# An antibody Fv against a cyclophilin-like protein from Bacillota

## The starting design and how it sat

The target was a cyclophilin-like domain-containing protein from Bacillota, and the sequence used may be just one domain of it. The binder was an antibody Fv. All structures and binding outcomes described here came from computational prediction, and none was measured.

Target sequence: MKKIIILLCLVLLMTGCTKTSDEPTNESNENATENINTEDKKMQIEVKGNGKMIVYELNDSQAAKDLYAQLPLSMEVENFSTNEKVFYPPQKLNTQNTPLANADIGTLAYYSPWGDVVMFYDYFGKGGQLYELGLAISGQESIELLSGTIVITIKE

Starting design: VH: EVQLVESGGGLVQPGGSLRLSCATSGFTLRNNIMSWVRQAPGKGLVWIGEVHMRNGIINYTPSLKDQFTISRDNAKNTLYLQMNSLRAEDTAVYYCTRSDRELILYRSRIFDYWGQGTLVTVSS VL: DIQMTQSPSSLSASVGDRVTITCRASQDVDLGLNWYQQKPGKAPKLLIYYADNLLSGVPSRFSGSGSGTDFTFTISSLQPEDIATYYCQQSFDVPFTFGQGTKLEIK

This is the structural model for those sequences.
């Protein structure tokens, strides 16, 4: 009877199982967010490039969640017009339940017809299918200086 | 110096297909939005769709999406309109037009240059 | 889709008259409204963009105004060469739609 346990471990090779030994998740609780009684944990992201860093606080829209779920990203930032830095997430954002933007300096938006995320560094206003994802909480004065490769990551 | 030249129009039977071309010259295509617009005889203008020349993203008038396909060839400075399952109501002059990149500060489509158009006639 | 309605659908006026054409959008298009002139057998020609900006080379007798849902196109003193059909076009949202046109004739 005790040797059967050893044979079961060898069968795990068939499944490519996660080698989740004998302690399934019962200890993972201890590293769980012990103090996460705050249901209002805010989604924050970091955009780094050209020696600059911007922190955005995302809203709770579906499009913002879809962007957050794609991070980390590394890609070229592009200039558009005189008020925008843009990048293209590899997957489109679902704009269901996402508010339309009234964009100004520090607005993070998504323009669904072109599929670009927009970092505004000057006034824009409203546009059809221009959705707000969040607002800059630090570094907005550096958005205009972004160039080359940017890295977008979750901020904890 | 900006030139847009449509070609490929002509007579086609109902249910037929036709491919239109728009040759472009005299401007840098990067960051430009190019559109197809049609006008039936004696009627108004109907926007068919667009292509973002940098990234290739295409948008259509929803009711026309299944019948028309827009494509581009940046190496040839040309955009195309593939038209399928043509019907009499598709008889029109077909224009290509440019949305100028310097006027689109507001993400507006402002059609500043138009070709002379090519006539497509779908006769039963 | 945003519907664009022009008034009037046709208009007859004398040389020197002030001509006014209106365009109404079915929803707020902010300032995203352009005006085109089309002469018989020719392609449309942009005159005014973003409600009130006159394109370079367009005569100063042409003007536009308005915002939101209500827009006006004006020819301050009609000239013989202004015989054409005039179209408004909203540039706010996909699909980008045109008014049905206003045919302008000289008496």

Residues are numbered sequentially along each chain, without an antibody numbering scheme.

The starting design gathered around target W114, a loop residue contacted by heavy-chain I33, H52, I57, R107 and R109. Heavy-chain R107, in CDR-H3, also lay against target F80, Y111 and F124 and formed salt bridges with target E84 and D116. Heavy-chain R109 hydrogen-bonded to target Y111, Y106 rested on target F124, and N59 hydrogen-bonded to the backbone of target P113.

The light chain bound through CDR-L3. Its F92 lay along the target's K126, G127 and G128 loop and made a backbone-to-backbone hydrogen bond with G128. Light-chain D93 hydrogen-bonded to target Q129, and V94 touched target P113.

Each candidate was built from the best design up to that point, called the reference, and compared with it.

## The heavy chain at the centre of the site

The first candidate carried heavy-chain R107->S, and predicted affinity fell. Serine kept only the contact with target Y111, giving up both salt bridges and the packing against target F80, W114 and F124. Neighbouring heavy-chain Y106 picked up target Y111, W114 and V118, but this apparently could not replace a long side chain that served aromatic and acidic partners at once. The starting design remained the reference.

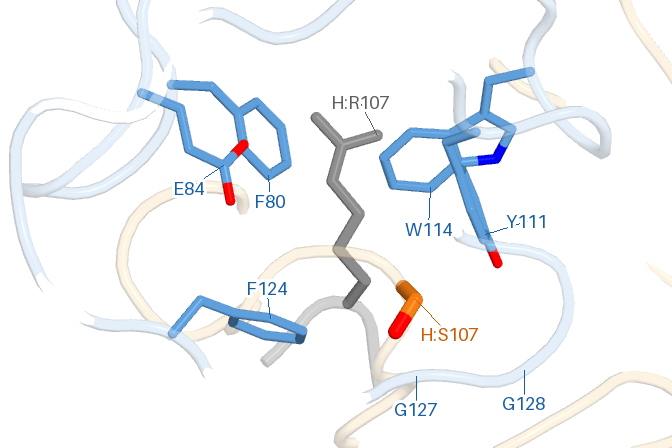
Heavy-chain R107->S near target F80, E84, Y111, W114 and F124, with the old side chain in gray, the new one in orange and target residues in blue. Only one of the repeated predictions is pictured each time, with dashes for its possible hydrogen bonds; only those that persist from model to model count as bonds in the text.

With heavy-chain I33->H, in CDR-H1, the design was predicted to bind more weakly. Histidine still lay against target W114, as isoleucine had, and even added a hydrogen bond to it, so the contacts alone did not explain the loss. One possibility is that the bond did not repay the cost of taking a polar ring out of water. Isoleucine stayed.

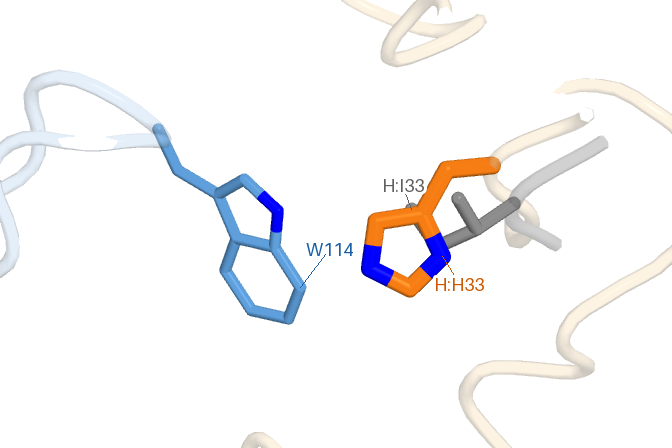
Heavy-chain I33->H beside target W114.

## CDR-L3 and the glycine loop

Light-chain F92->L had a strongly negative predicted effect. Phenylalanine had covered target K126, G127 and G128, whereas the leucine variant could not be placed on the target with confidence, leaving no reliable contacts to compare. Glycines expose a flat stretch of backbone, which may suit a ring better than a branched side chain. The change was dropped.

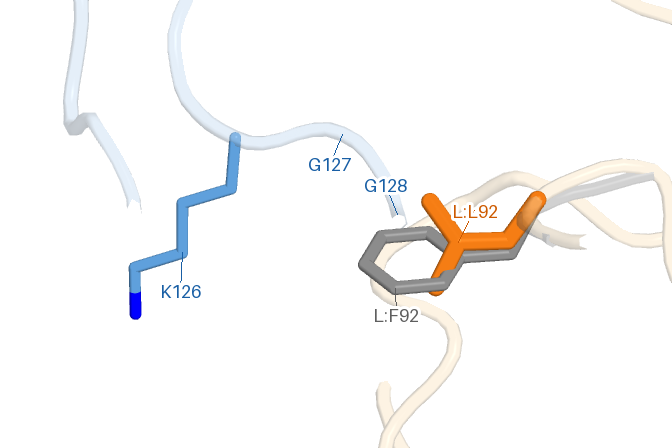
Light-chain F92->L near target K126, G127 and G128, with the variant laid onto the earlier design's pose.

The modelled interface deteriorated with light-chain F92->Q. Glutamine only grazed the loop that phenylalanine had covered, and the backbone hydrogen bond to target G128 disappeared. Light-chain D93 also lost its bond to target Q129, and heavy-chain I57 left target W114. New contacts from heavy-chain R54 to target Y88, and from heavy-chain N55 and I104 to target W114, did not compensate. This again suggested that the loop needed a broad, flat partner, and F92 was retained.

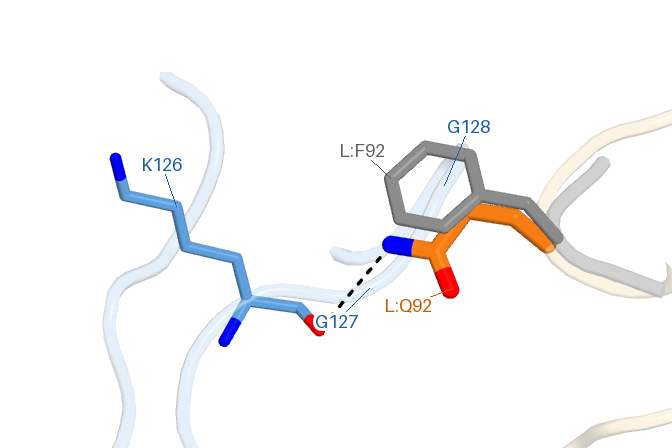
Light-chain F92->Q beside target K126, G127 and G128.

## CDR-H3 and the aromatic and acidic patch

Heavy-chain R101->L was predicted to stabilize the complex. The arginine had made no consistent contact with the target, while leucine settled against target F80 and W114. The gain probably came from replacing an unpartnered charge with a compact hydrocarbon that could bury aromatic surface. This candidate became the reference.

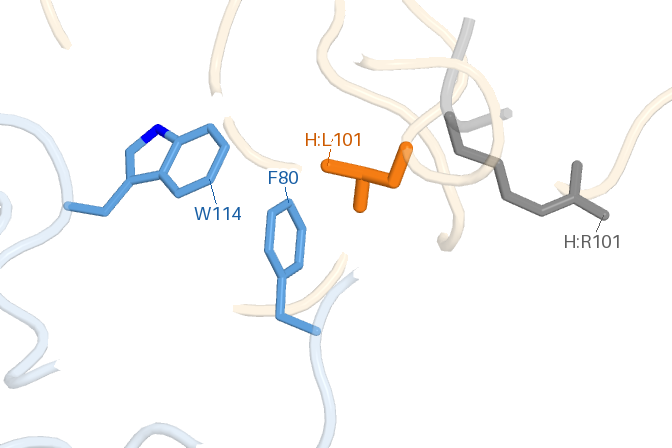
Heavy-chain R101->L near target F80 and W114, with the old binder laid onto the new pose.

On that background, heavy-chain R107->A lowered predicted affinity. Alanine touched target Y111 and F124 but lost F80, W114 and both salt bridges. The binder shifted, bringing heavy-chain L105 onto target F124 and heavy-chain Y106 onto target F80 and E84. As with serine, neighbours took over some of the vacated surface without restoring the charge pairing, and the change was discarded.

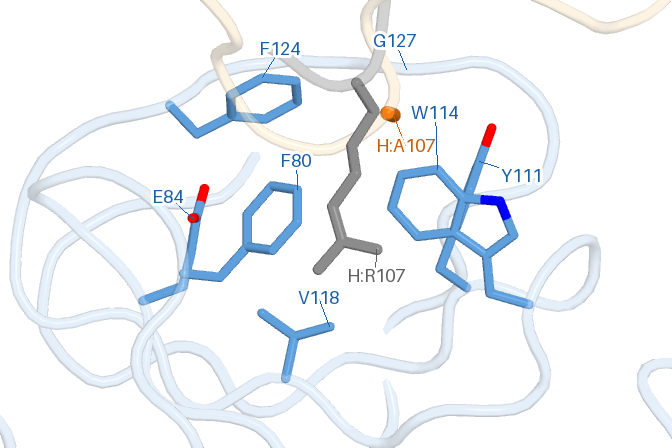
Heavy-chain R107->A among target F80, E84, Y111, W114 and F124.

The predicted effect of heavy-chain R107->K was negative. Lysine reproduced arginine's packing and its salt bridges to target E84 and D116, so no missing partner accounted for the result. Arginine's flat guanidinium group can stack on rings and donate hydrogen bonds in several directions, and may fit this patch better than lysine's small amino group. Positive charge alone appeared insufficient, and R107 stayed.

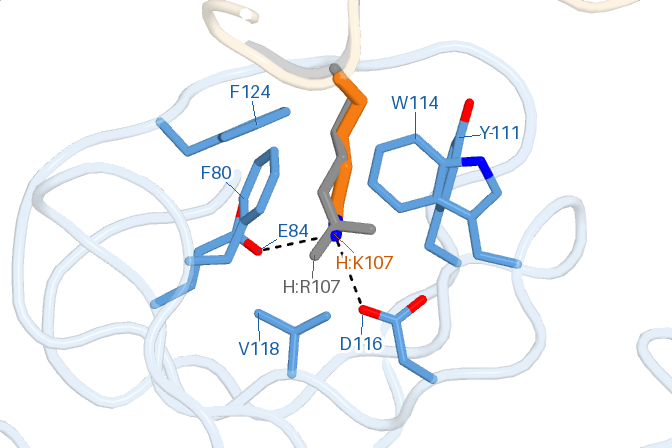
Heavy-chain R107->K among target F80, E84, Y111, W114, D116 and F124.

## The light-chain rim and CDR-H3

Light-chain D30->W, in CDR-L1, left predicted affinity about the same. Aspartate had formed a salt bridge with target K2, near the N-terminus, while tryptophan merely brushed target K126. The salt bridge therefore seemed dispensable, and the large ring found little to cover. The reference was unchanged.

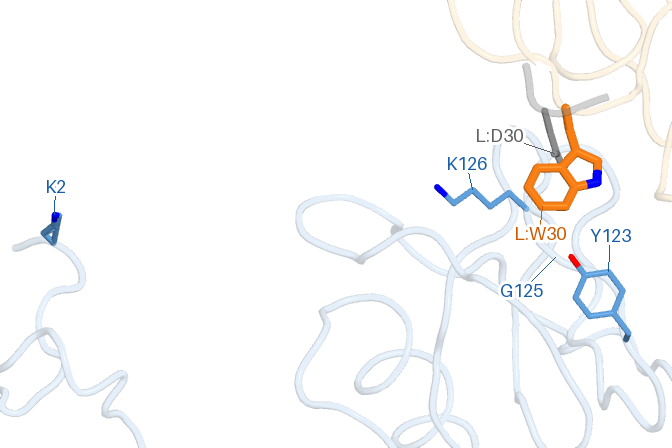
Light-chain D30->W near target K2, Y123, G125 and K126.

Next door, light-chain L31->M had an essentially neutral predicted effect. Neither side chain held a lasting contact with the target, so exchanging one hydrophobic residue for another probably had little to act on. It was not carried forward.

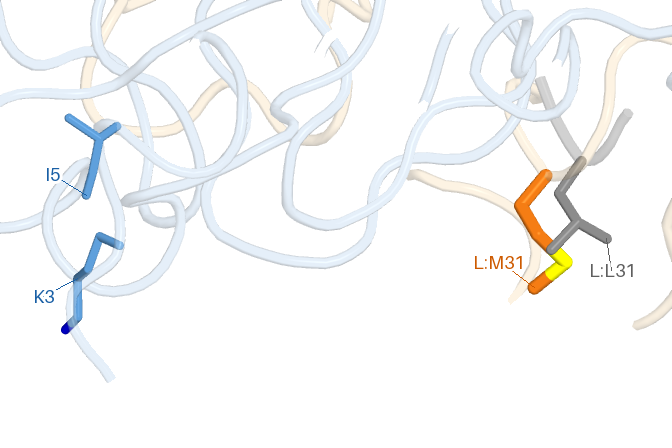
Light-chain L31->M with target K3 and I5.

A candidate combining heavy-chain R107->H with light-chain D52->E and N53->Q was predicted to bind far more weakly. Histidine contacted target Y111, F124 and L130 but lost F80, W114 and the salt bridges. The two CDR-L2 positions went from grazing target K3 to having no consistent contact. Losing arginine was the likeliest cause, since histidine is shorter and mostly uncharged, although the changes were not separated. None was kept.

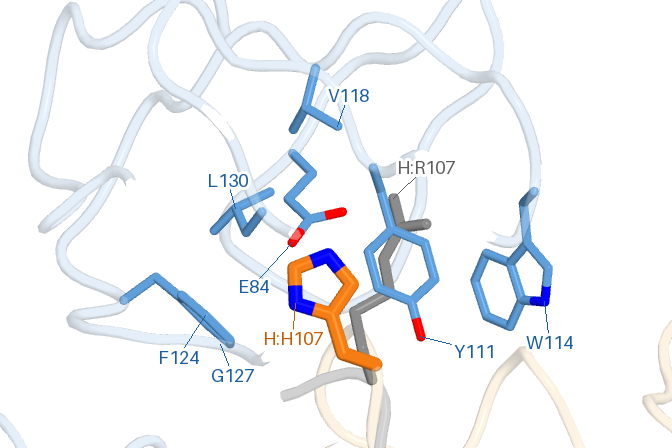
Heavy-chain R107->H among target E84, Y111, W114, F124 and L130.

Heavy-chain R107->W was predicted to destabilize the complex. In a shifted pose, tryptophan spread across target E84, Y111, W114, V118, F120 and F124 and reached L130, but it left F80 and could form no salt bridge. Broad packing did not appear to replace arginine's combination of shape and charge, so the reference stood.

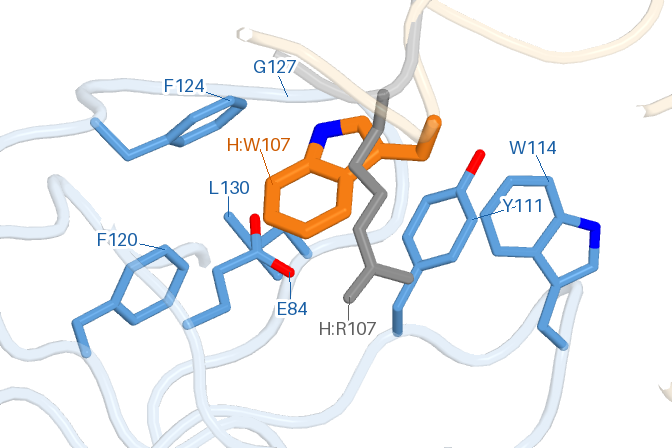
Heavy-chain R107->W among target E84, Y111, W114, F120, F124 and L130.

The modelled interface neither improved nor deteriorated appreciably with heavy-chain Y106->F. Tyrosine had touched target K2 and F124, and phenylalanine kept only F124. The hydroxyl group and the N-terminal contact seemed to contribute little. Tyrosine remained in the reference.

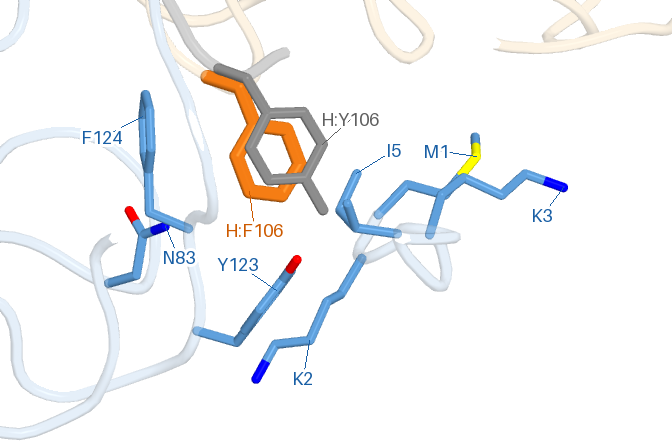
Heavy-chain Y106->F near target K2, N83, Y123 and F124.

## CDR-H2 and the surrounding loops

Heavy-chain N55->D, light-chain D52->W and light-chain F92->Y together made predicted affinity fall sharply. The binder moved, and light-chain Y92 lay against target W114, with a backbone hydrogen bond to it, instead of covering the glycine loop. Heavy-chain position 55 went from brushing target Y88 to brushing Y123, and light-chain W52 lacked even the old light touch on target K3. Heavy-chain Y106 gained target E84, Y111 and F120, while heavy-chain R107 lost target F124. The displacement plausibly explained the loss, but it could not be assigned to one change, and all were dropped.

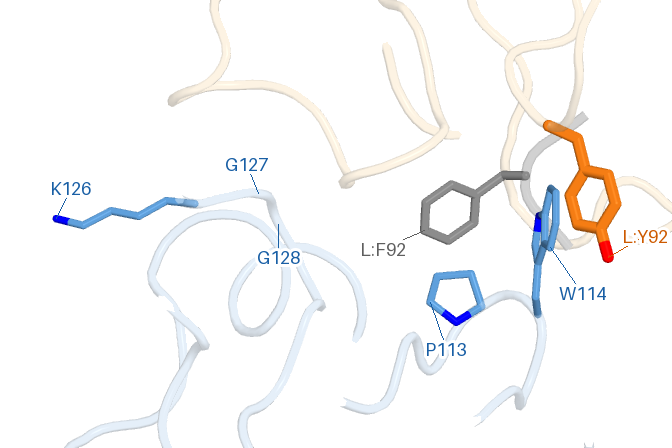
Light-chain F92->Y with target P113, W114, K126, G127 and G128.

The combination of heavy-chain I33->F, heavy-chain I57->Y and light-chain L31->Q had a large negative predicted effect. Both new rings contacted target W114, as the isoleucines had, and heavy-chain Y57 also reached target K92. Light-chain position 31 still had no regular partner. These contacts offered no clear explanation, though two bulkier side chains may have crowded the tryptophan. The set was not adopted.

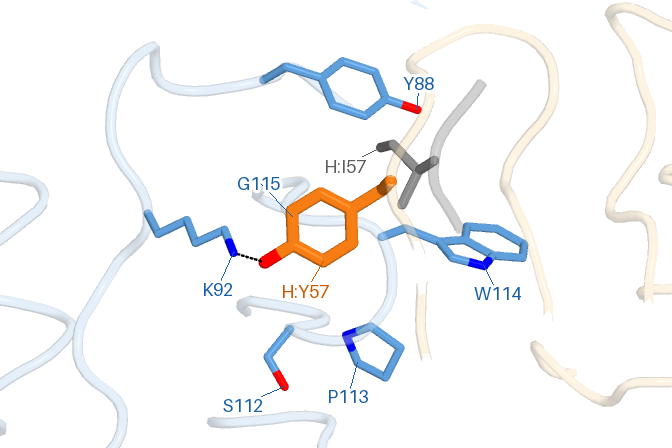
Heavy-chain I57->Y near target Y88, K92, P113 and W114.

Predicted affinity rose with heavy-chain H52->F, in CDR-H2. Histidine had contacted only target W114, whereas phenylalanine kept that contact and added target Y88. A slightly larger, nonpolar ring probably suited the space by these two aromatics. This candidate became the reference, carrying L101 with it.

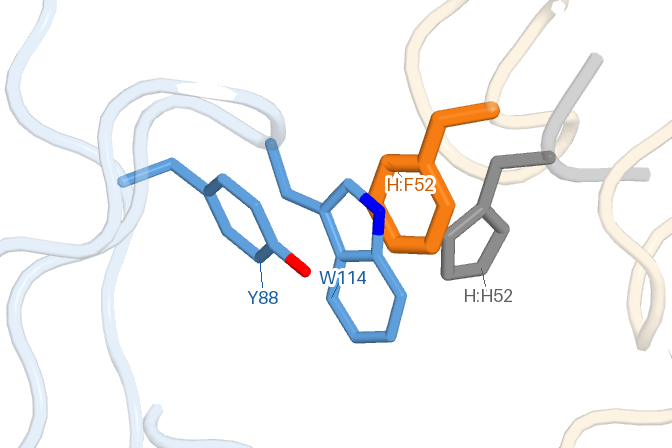
Heavy-chain H52->F beside target Y88 and W114.

With heavy-chain M34->I, heavy-chain Y106->K and light-chain F92->Y, the design was predicted to bind more tightly. Heavy-chain K106 stayed against target F124 and added a hydrogen bond to its backbone. Light-chain Y92 covered target K126, G127 and G128, though without phenylalanine's backbone bond. Heavy-chain position 34 had no steady contact before or after. Elsewhere, heavy-chain R54 gained target Y88 and heavy-chain L101 lost target F80.

The new lysine bond may have helped, but no change was tested alone. Tyrosine at light-chain 92 had now appeared in both a weaker and a tighter predicted binder, so its own effect remained unknown. All three changes entered the reference.

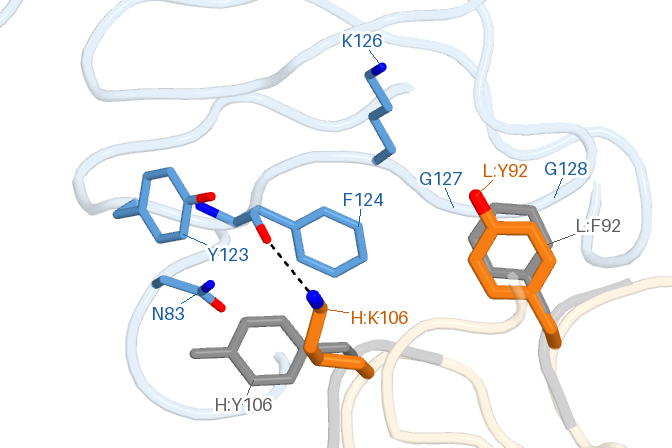
Light-chain F92->Y and heavy-chain Y106->K near target F124, K126, G127 and G128.

## The assembled interface

That candidate was the best overall. It differed from the start by heavy-chain M34->I, H52->F, R101->L and Y106->K and light-chain F92->Y.

Final design: VH: EVQLVESGGGLVQPGGSLRLSCATSGFTLRNNIISWVRQAPGKGLVWIGEVFMRNGIINYTPSLKDQFTISRDNAKNTLYLQMNSLRAEDTAVYYCTRSDLELILKRSRIFDYWGQGTLVTVSS VL: DIQMTQSPSSLSASVGDRVTITCRASQDVDLGLNWYQQKPGKAPKLLIYYADNLLSGVPSRFSGSGSGTDFTFTISSLQPEDIATYYCQQSYDVPFTFGQGTKLEIK

It was predicted to bind far more tightly than the starting design, and its interface was modelled with confidence. Heavy-chain I33, F52, L101, I104, R107 and R109 surrounded target W114, and heavy-chain N55 hydrogen-bonded to that residue's backbone. Heavy-chain R107 kept its salt bridges, and heavy-chain R54 formed another with target E78. Heavy-chain I104 covered target F80, while heavy-chain I57 rested on target K92.

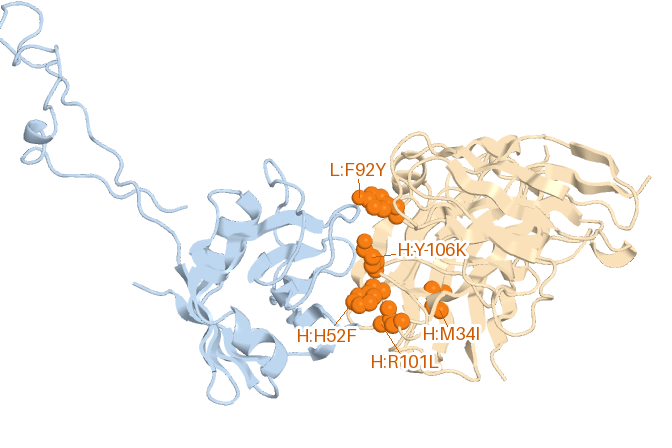
The whole final complex, with the target in pale blue, the binder in pale orange and side chains that differ from the start as orange spheres.

## What the target wants from a binder

The predictions favored a largely nonpolar surround for target W114 and nearby Y88 and F80, with isoleucine at heavy-chain 33, phenylalanine at 52 and leucine at 101. At heavy-chain 107 they favored arginine, which lay among the aromatics while pairing with target E84 and D116. Every replacement tried there, including lysine, gave weaker predicted binding.

The target's K126 to G128 loop appeared to want an aromatic ring at light-chain 92, either phenylalanine or, in the final context, tyrosine. Heavy-chain 106 was more permissive, with tyrosine, phenylalanine and lysine all resting on target F124. The hydrogen bonds from heavy-chain N59 and R109 and light-chain D93 were present in both the starting and final designs, but those residues were never varied.

The predictions argued against leucine or glutamine at light-chain 92, histidine at heavy-chain 33 and, less certainly, enlarging heavy-chain 33 and 57 together. The single changes at light-chain 30 and 31 offered no predicted gain. The clearest predicted gains came from placing well-fitting hydrophobic side chains against the target's aromatics while keeping the central arginine.